Substitutions in a minibinder against a PIN domain-containing protein

Target, a PIN domain-containing protein from Nitrososphaerota: MQVLCDTSFLMVLVEKPIKYIDRVEHEFGRLDFIVPEIVVDELRRLAEKAGPKRAMMAKTAIEVVGAKFKQVQVPEAAHVDDAIVEYATENKCAVATIDTNLRRRLIANQVLVLTLSRDRLVVANPNLG

Starting binder and initial reference: NSFWYYLRLIQMFMEVFNEFDRRVGSRRVMRQIADVLLPMLREILRSGRELSDAEMAAVRRDLRRQADEIVRRN

In silico complex, binder last:
């Protein structure tokens, strides 16, 4: 199952261990994380302009994405969230995010959402599919 | 799966950085620490080699030693 990552998810992913990935993979299949190029651009801006901790998190995420993640082009849109919703809807891929507003939009568009409850990976809308 | 290995490696680097961030009140010093730690991470990622637990512990000690030296100089 392809899972499109937003900036919020990647920033947490590089800082802390995430539990229960194996439980999610048992129910939904192997997770294949992918990253939009516009999210990489946002990480670069954070790396340049944020305080030391957030800049380090962003720089670290960029290194991992460049070395180990598949990067995808998403449709042009005025806002990053619009592009993510459009891509995920058209490609029927899941989205990993901790942003509550993006999560609500994705659920409304019948997109499978992975999020965190504390340090645990959970599917926000498991009955979708 | 090598994806989860690289995640553990990155989290180790972030753990060392955060350890110093909690104790050091200077943004300038923390930036210097990041500038030392990131090239070390990049080199390990480029090698494609998965470190043993012993090698991981050795890298952690080296990261701390280099960060301690930066703090000591300031």
């Amino acid at each position: 199952m392809q899972v499109l990552c937003d900036t919020s998810f990647l920033m947490v992913l590089v800082e802390k261990p995430i539990k229960y990935i194996d439980r999610v993979e048992h129910e939904f299949g192997r997770l294949d994380f992918i990253v939009p190029e516009i999210v990489v651009d946002e990480l670069r801006r954070l790396a340049e302009k944020a305080g030391p901790k957030r800049a380090m998190m962003a720089k670290t995420a960029i290194e991992v994405v460049g070395a180990k993640f598949k990067q995808v082009q998403v449709p042009e849109a005025a806002h990053v969230d619009d592009a993510i919703v459009e891509y995920a809807t058209e490609n029927k891929c899941a989205v990993a995010t901790i942003d509550t507003n993006l999560r609500r939009r994705l659920i409304a568009n019948q997109v499978l959402v992975l999020t965190l409850s504390r340090d645990r990976l959970v599917v926000a809308n498991p009955n979708l599919g | 799966n090598s994806f989860w290995y690289y995640l553990r490696l990155i989290q180790m680097f972030m753990e060392v950085f955060n350890e110093f961030d909690r104790r050091v009140g200077s943004r300038r010093v923390m930036r210097q620490i990041a500038d030392v730690l990131l090239p070390m991470l990049r080199e390990i990622l480029r090698s494609g080699r998965e470190l043993s637990d012993a090698e991981m512990a050795a890298v952690r000690r080296d990261l701390r030693r280099q960060a301690d030296e930066i703090v000591r100089r300031n």

All structures and changes in binding described here were predicted by computation, and none was measured at the bench.

1. Q11->K replaced a glutamine in binder helix 1 that hydrogen-bonded to the backbone of target L13 and K16 and lay against K16 and P17. Predicted affinity was lower, and the reference stood. The lysine kept only the contact with P17. It probably could not reproduce the amide's backbone bonding, and its positive charge may have been unwelcome beside target K16.

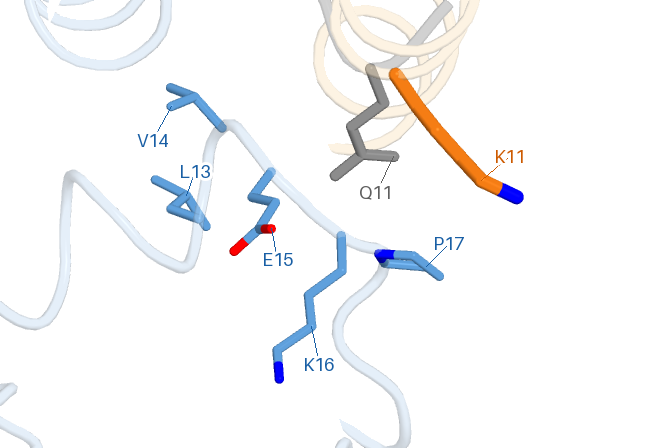
Binder Q11->K, with the old side chain in gray, the new one in orange and target L13, V14, E15, K16 and P17 in blue. These views use one predicted model apiece and draw its polar contacts as dashes; the text counts only contacts that most of the models share.

2. N1->E changed the binder's first residue, which sat in a loop and only grazed target R30. Predicted affinity was essentially unchanged, so N1 stayed. The glutamate was just as loosely engaged, suggesting that an opposite charge gained little at this fringe of the interface.

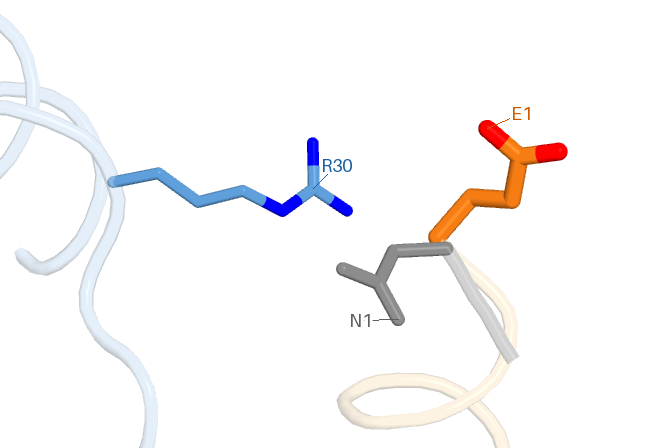
Binder N1->E beside target R30.

3. In binder helix 2, R27->M replaced an arginine resting on target P52. The mutant had lower predicted affinity and was set aside. Methionine also rested on P52, so the contacts did not explain the difference.

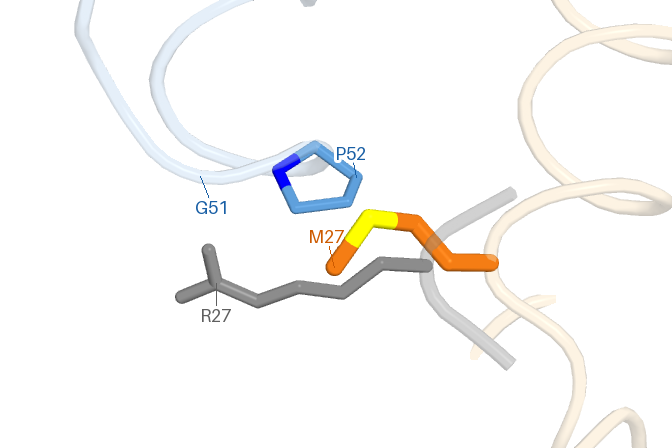
Binder R27->M with target G51 and P52.

4. N18->Y put an aromatic ring on binder helix 1, where asparagine had brushed target E15 and K53. Predicted affinity came out lower, and N18 was retained. The tyrosine settled against both target residues, while neighboring binder F17 lost its contact with K53. The ring may have made its contacts at the expense of a more useful one.

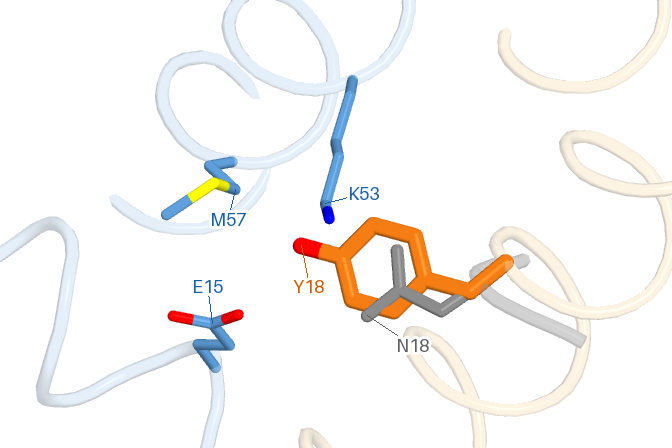
Binder N18->Y near target E15, K53 and M57.

5. M14->F altered a residue in binder helix 1 that lay against target E15, M56, M57 and T60. With predicted affinity lower, the reference held. Phenylalanine exchanged E15 for target V14 and kept the rest, but in helix 2, binder M30 lost its packing against target P52, and binder R42 and L45 lost theirs against target E63. The rigid ring may have shifted how the whole binder sat.

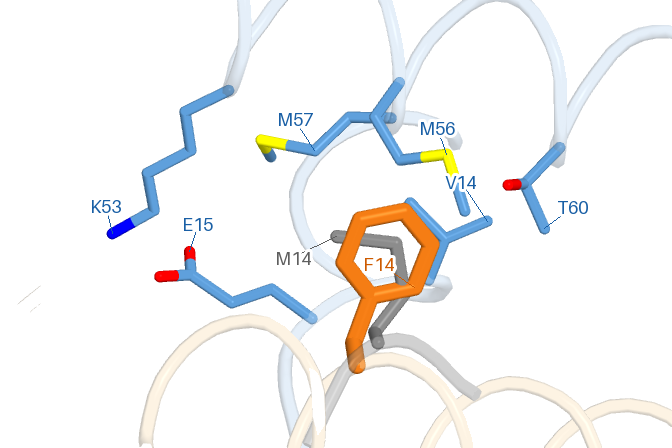
Binder M14->F among target V14, E15, M56, M57 and T60.

6. W4->T removed a large ring from binder helix 1, where it had leaned on target I21 and F33. Predicted affinity remained about level, and the substitution was not carried forward. Threonine made no lasting contact with the target, although binder L37 now reached target M56. Either the tryptophan contributed little or the new contact offset its loss.

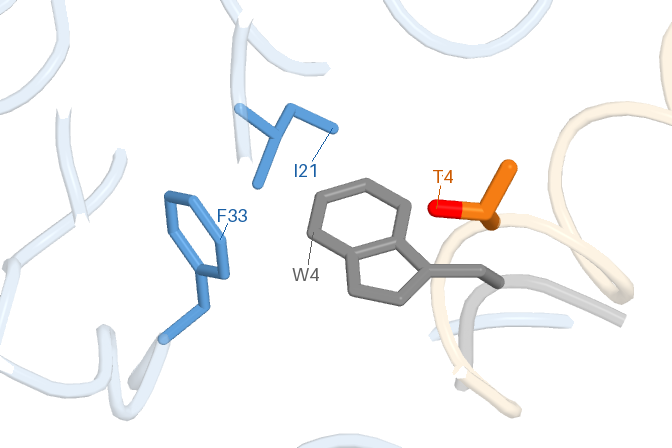
Binder W4->T with target I21 and F33.

7. Q11->N shortened the binder amide that bonded to the backbone of target L13 and K16 and touched K16 and P17. Predicted affinity was higher, and this mutant became the reference. Asparagine bonded to the backbone of target V14 and K16 and preserved the packing, while binder L37 gained contact with target M56. Together with the lysine result, this suggested that an amide suited the exposed backbone, with the shorter one perhaps allowing a closer fit.

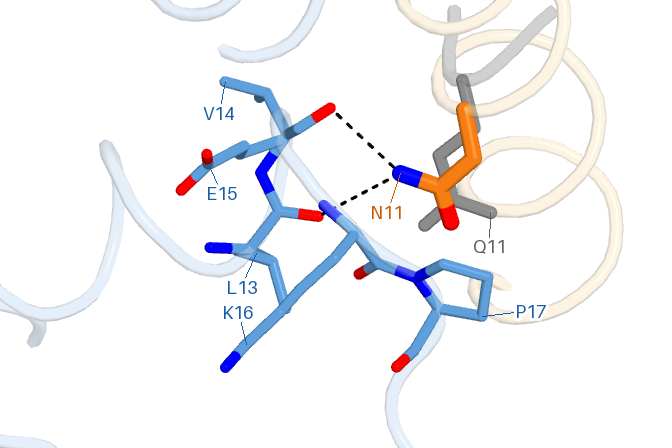
Binder Q11->N alongside target L13 through P17.

8. M30->F introduced a ring in binder helix 2, where methionine met target P52. Predicted affinity was far lower than for the new reference, so M30 stayed. Phenylalanine still met P52, but binder F17 came away from target P52 and K53, and binder Y6 lost its hydrogen bond to target K68. The added bulk probably crowded F17 out of their shared patch.

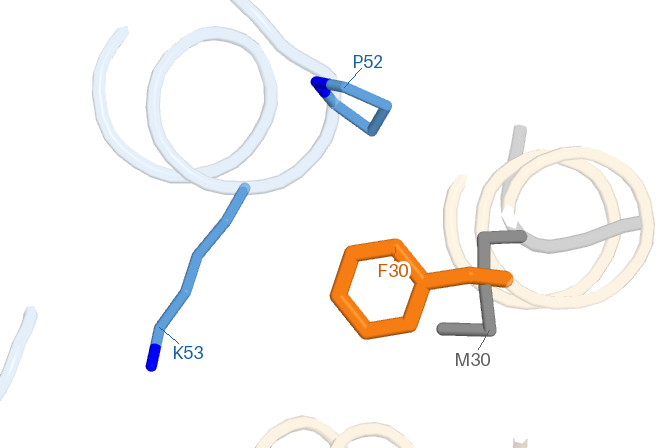
Binder M30->F next to target P52 and K53.

9. L38->K placed a charge in binder helix 2, at a leucine that contacted target M56 and K59. The result was lower predicted affinity, and leucine was kept. Lysine only skimmed M56, plausibly because its charge suited neither that nonpolar side chain nor the positive K59. Binder F17 also left target P52 and K53, and the bond from binder Y6 to target K68 disappeared. New packing of binder W4, Y6 and M14 against target F33, V64 and T60, respectively, evidently did not compensate.

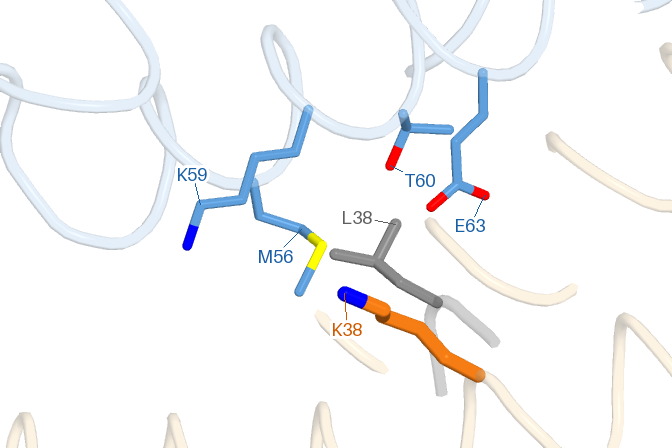
Binder L38->K with target M56, K59, T60 and E63.

10. Near the start of binder helix 1, F3->L replaced a ring that touched target F33 and F69. This mutant showed higher predicted affinity and became the reference, now carrying L3 and N11. Leucine touched the same aromatic residues, so the contacts offered no clear explanation. The smaller side chain may simply have fitted more easily.

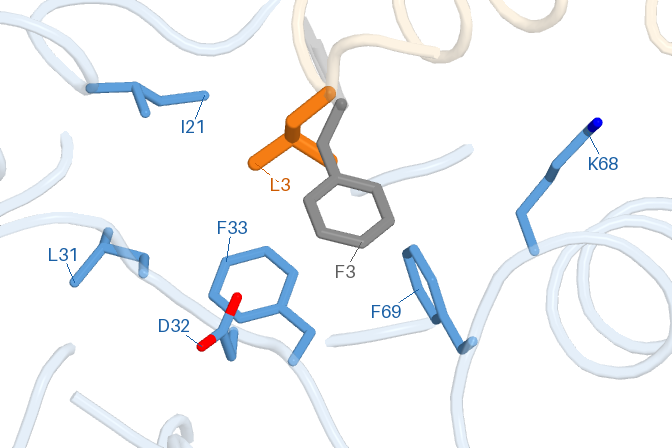
Binder F3->L near target I21, F33, K68 and F69.

11. F17->D exchanged a ring for a short acid in binder helix 1, where phenylalanine spanned target P52, K53 and M56. Predicted affinity was lower, leaving the reference in place. Aspartate reached only M56 and formed no salt bridge with K53. The likely cost was the loss of a broad nonpolar surface against this patch.

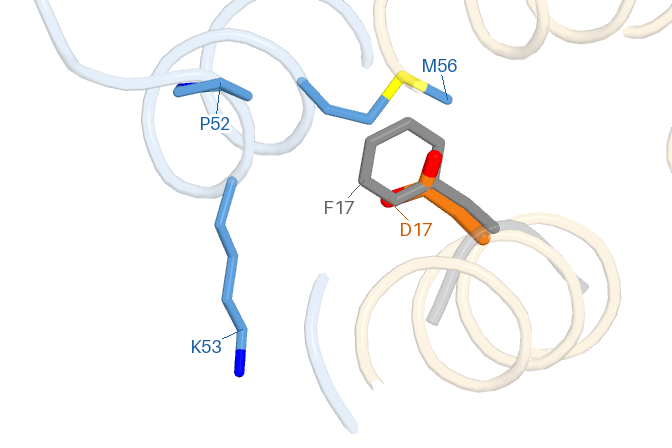
Binder F17->D with target P52, K53 and M56.

12. F17->L put a smaller nonpolar side chain in place of the same binder ring on target P52, K53 and M56. Predicted affinity was much lower, and F17 was retained. Leucine also reached only M56. Binder M14 and L37 lost contact with that methionine and binder N11 stopped packing against target K16, although binder L38 gained target T60. Hydrophobicity alone appeared insufficient here, and the ring's reach and shape probably mattered.

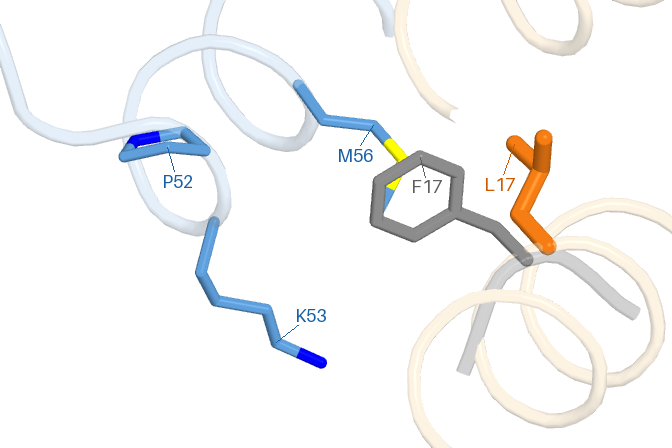
Binder F17->L with target P52, K53 and M56.

13. I10->F enlarged a residue of binder helix 1 that sat against target V14, T60 and V64. The mutant was dropped, as its predicted affinity was lower. The ring traded V14 for target E63, while binder Y6 lost its hydrogen bond to target K68 and binder L37 left target M56. There may have been too little room for a ring to face V14.

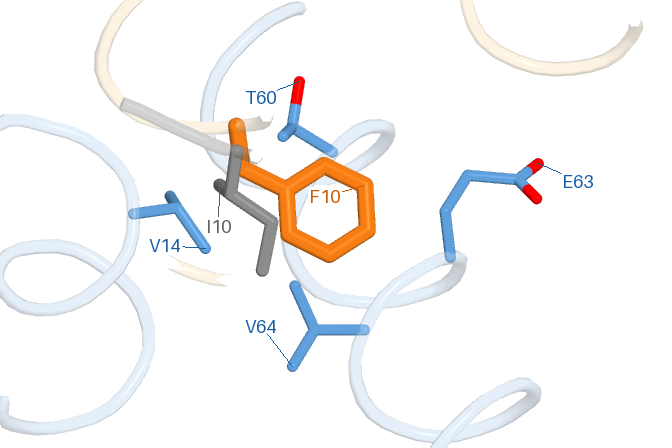
Binder I10->F among target V14, T60, E63 and V64.

14. M14->R placed a charged side chain where the binder methionine, in the current reference, touched target E15, M56 and M57. A far lower predicted affinity followed, and M14 stayed. Arginine lay against E15 and hydrogen-bonded to its backbone, but abandoned both target methionines. Binder N11, F17 and L37 also lost packing against target K16, K53 and M56, respectively. The polar bond was probably a poor exchange for nonpolar packing at the center of the interface.

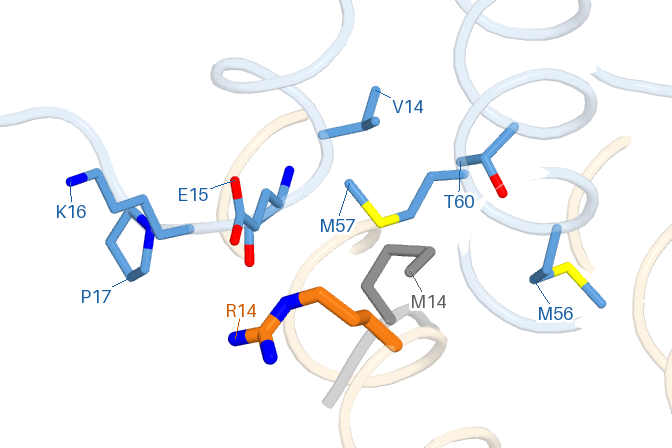
Binder M14->R near target E15, K16, M56 and M57.

15. M30->Y substituted tyrosine for the methionine of binder helix 2 that rested on target P52. Predicted affinity was much lower, and the reference was kept. Tyrosine maintained that contact, but binder F17 lost target P52 and K53, and target M56 met binder A34 instead of L37. The resemblance to M30->F supported the inference that a ring here displaced F17.

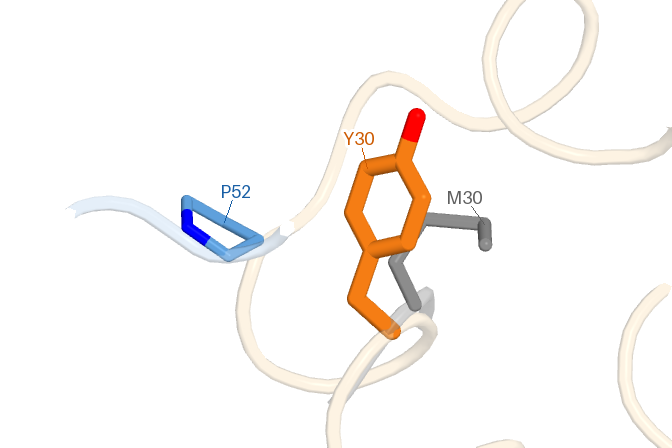
Binder M30->Y beside target P52.

16. I10->A trimmed the binder isoleucine that contacted target V14, T60 and V64 down to a methyl side chain. Predicted affinity was far higher, making this mutant the reference. Alanine touched only V14, and binder N18 gained a hydrogen bond to target E15. Meanwhile, binder L3 lost target F33, and binder Y6 lost its bond to target K68. Since phenylalanine had the opposite effect, removing bulk may have let helix 1 settle more comfortably, though the contacts alone did not account for so large a gain.

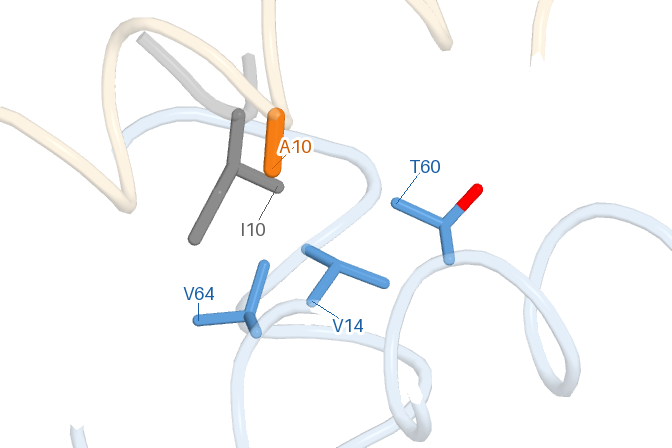
Binder I10->A with target V14, T60 and V64.

The best design of the series combined F3->L, I10->A and Q11->N. Its predicted affinity was far higher than that of the starting binder, and its interface was modelled with confidence.

Final binder: NSLWYYLRLANMFMEVFNEFDRRVGSRRVMRQIADVLLPMLREILRSGRELSDAEMAAVRRDLRRQADEIVRRN

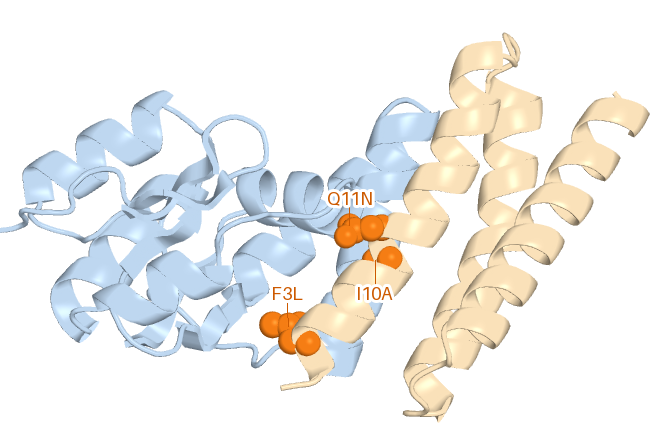
The whole final complex, with the target in pale blue, the binder in pale orange and the side chains that differ from the start as orange spheres.

On binder helix 1, the predictions favored side chains matched in size and shape to the target surface. These were a small residue at position 10 facing target V14, a short amide at 11 bonding to the target backbone around L13 and V14, a flexible nonpolar methionine at 14 against target M56 and M57, and an aromatic ring at 17 across target P52, K53 and M56. Leucine was preferred to phenylalanine at binder position 3, near target F69, and asparagine to tyrosine at 18, near target E15. Binder positions 1 and 4 were indifferent to the one substitution tried at each.

On binder helix 2, the predictions favored keeping R27 and M30 against target P52, and L38 against target M56 and K59. Binder L37, L41 and L45 extended the nonpolar face, and binder R42 formed a salt bridge with target E63, but those positions were not varied. The predictions argued against aromatic rings at binder positions 10, 14, 18 and especially 30, against positive charges at 11, 14 and 38, and against giving up the ring at 17.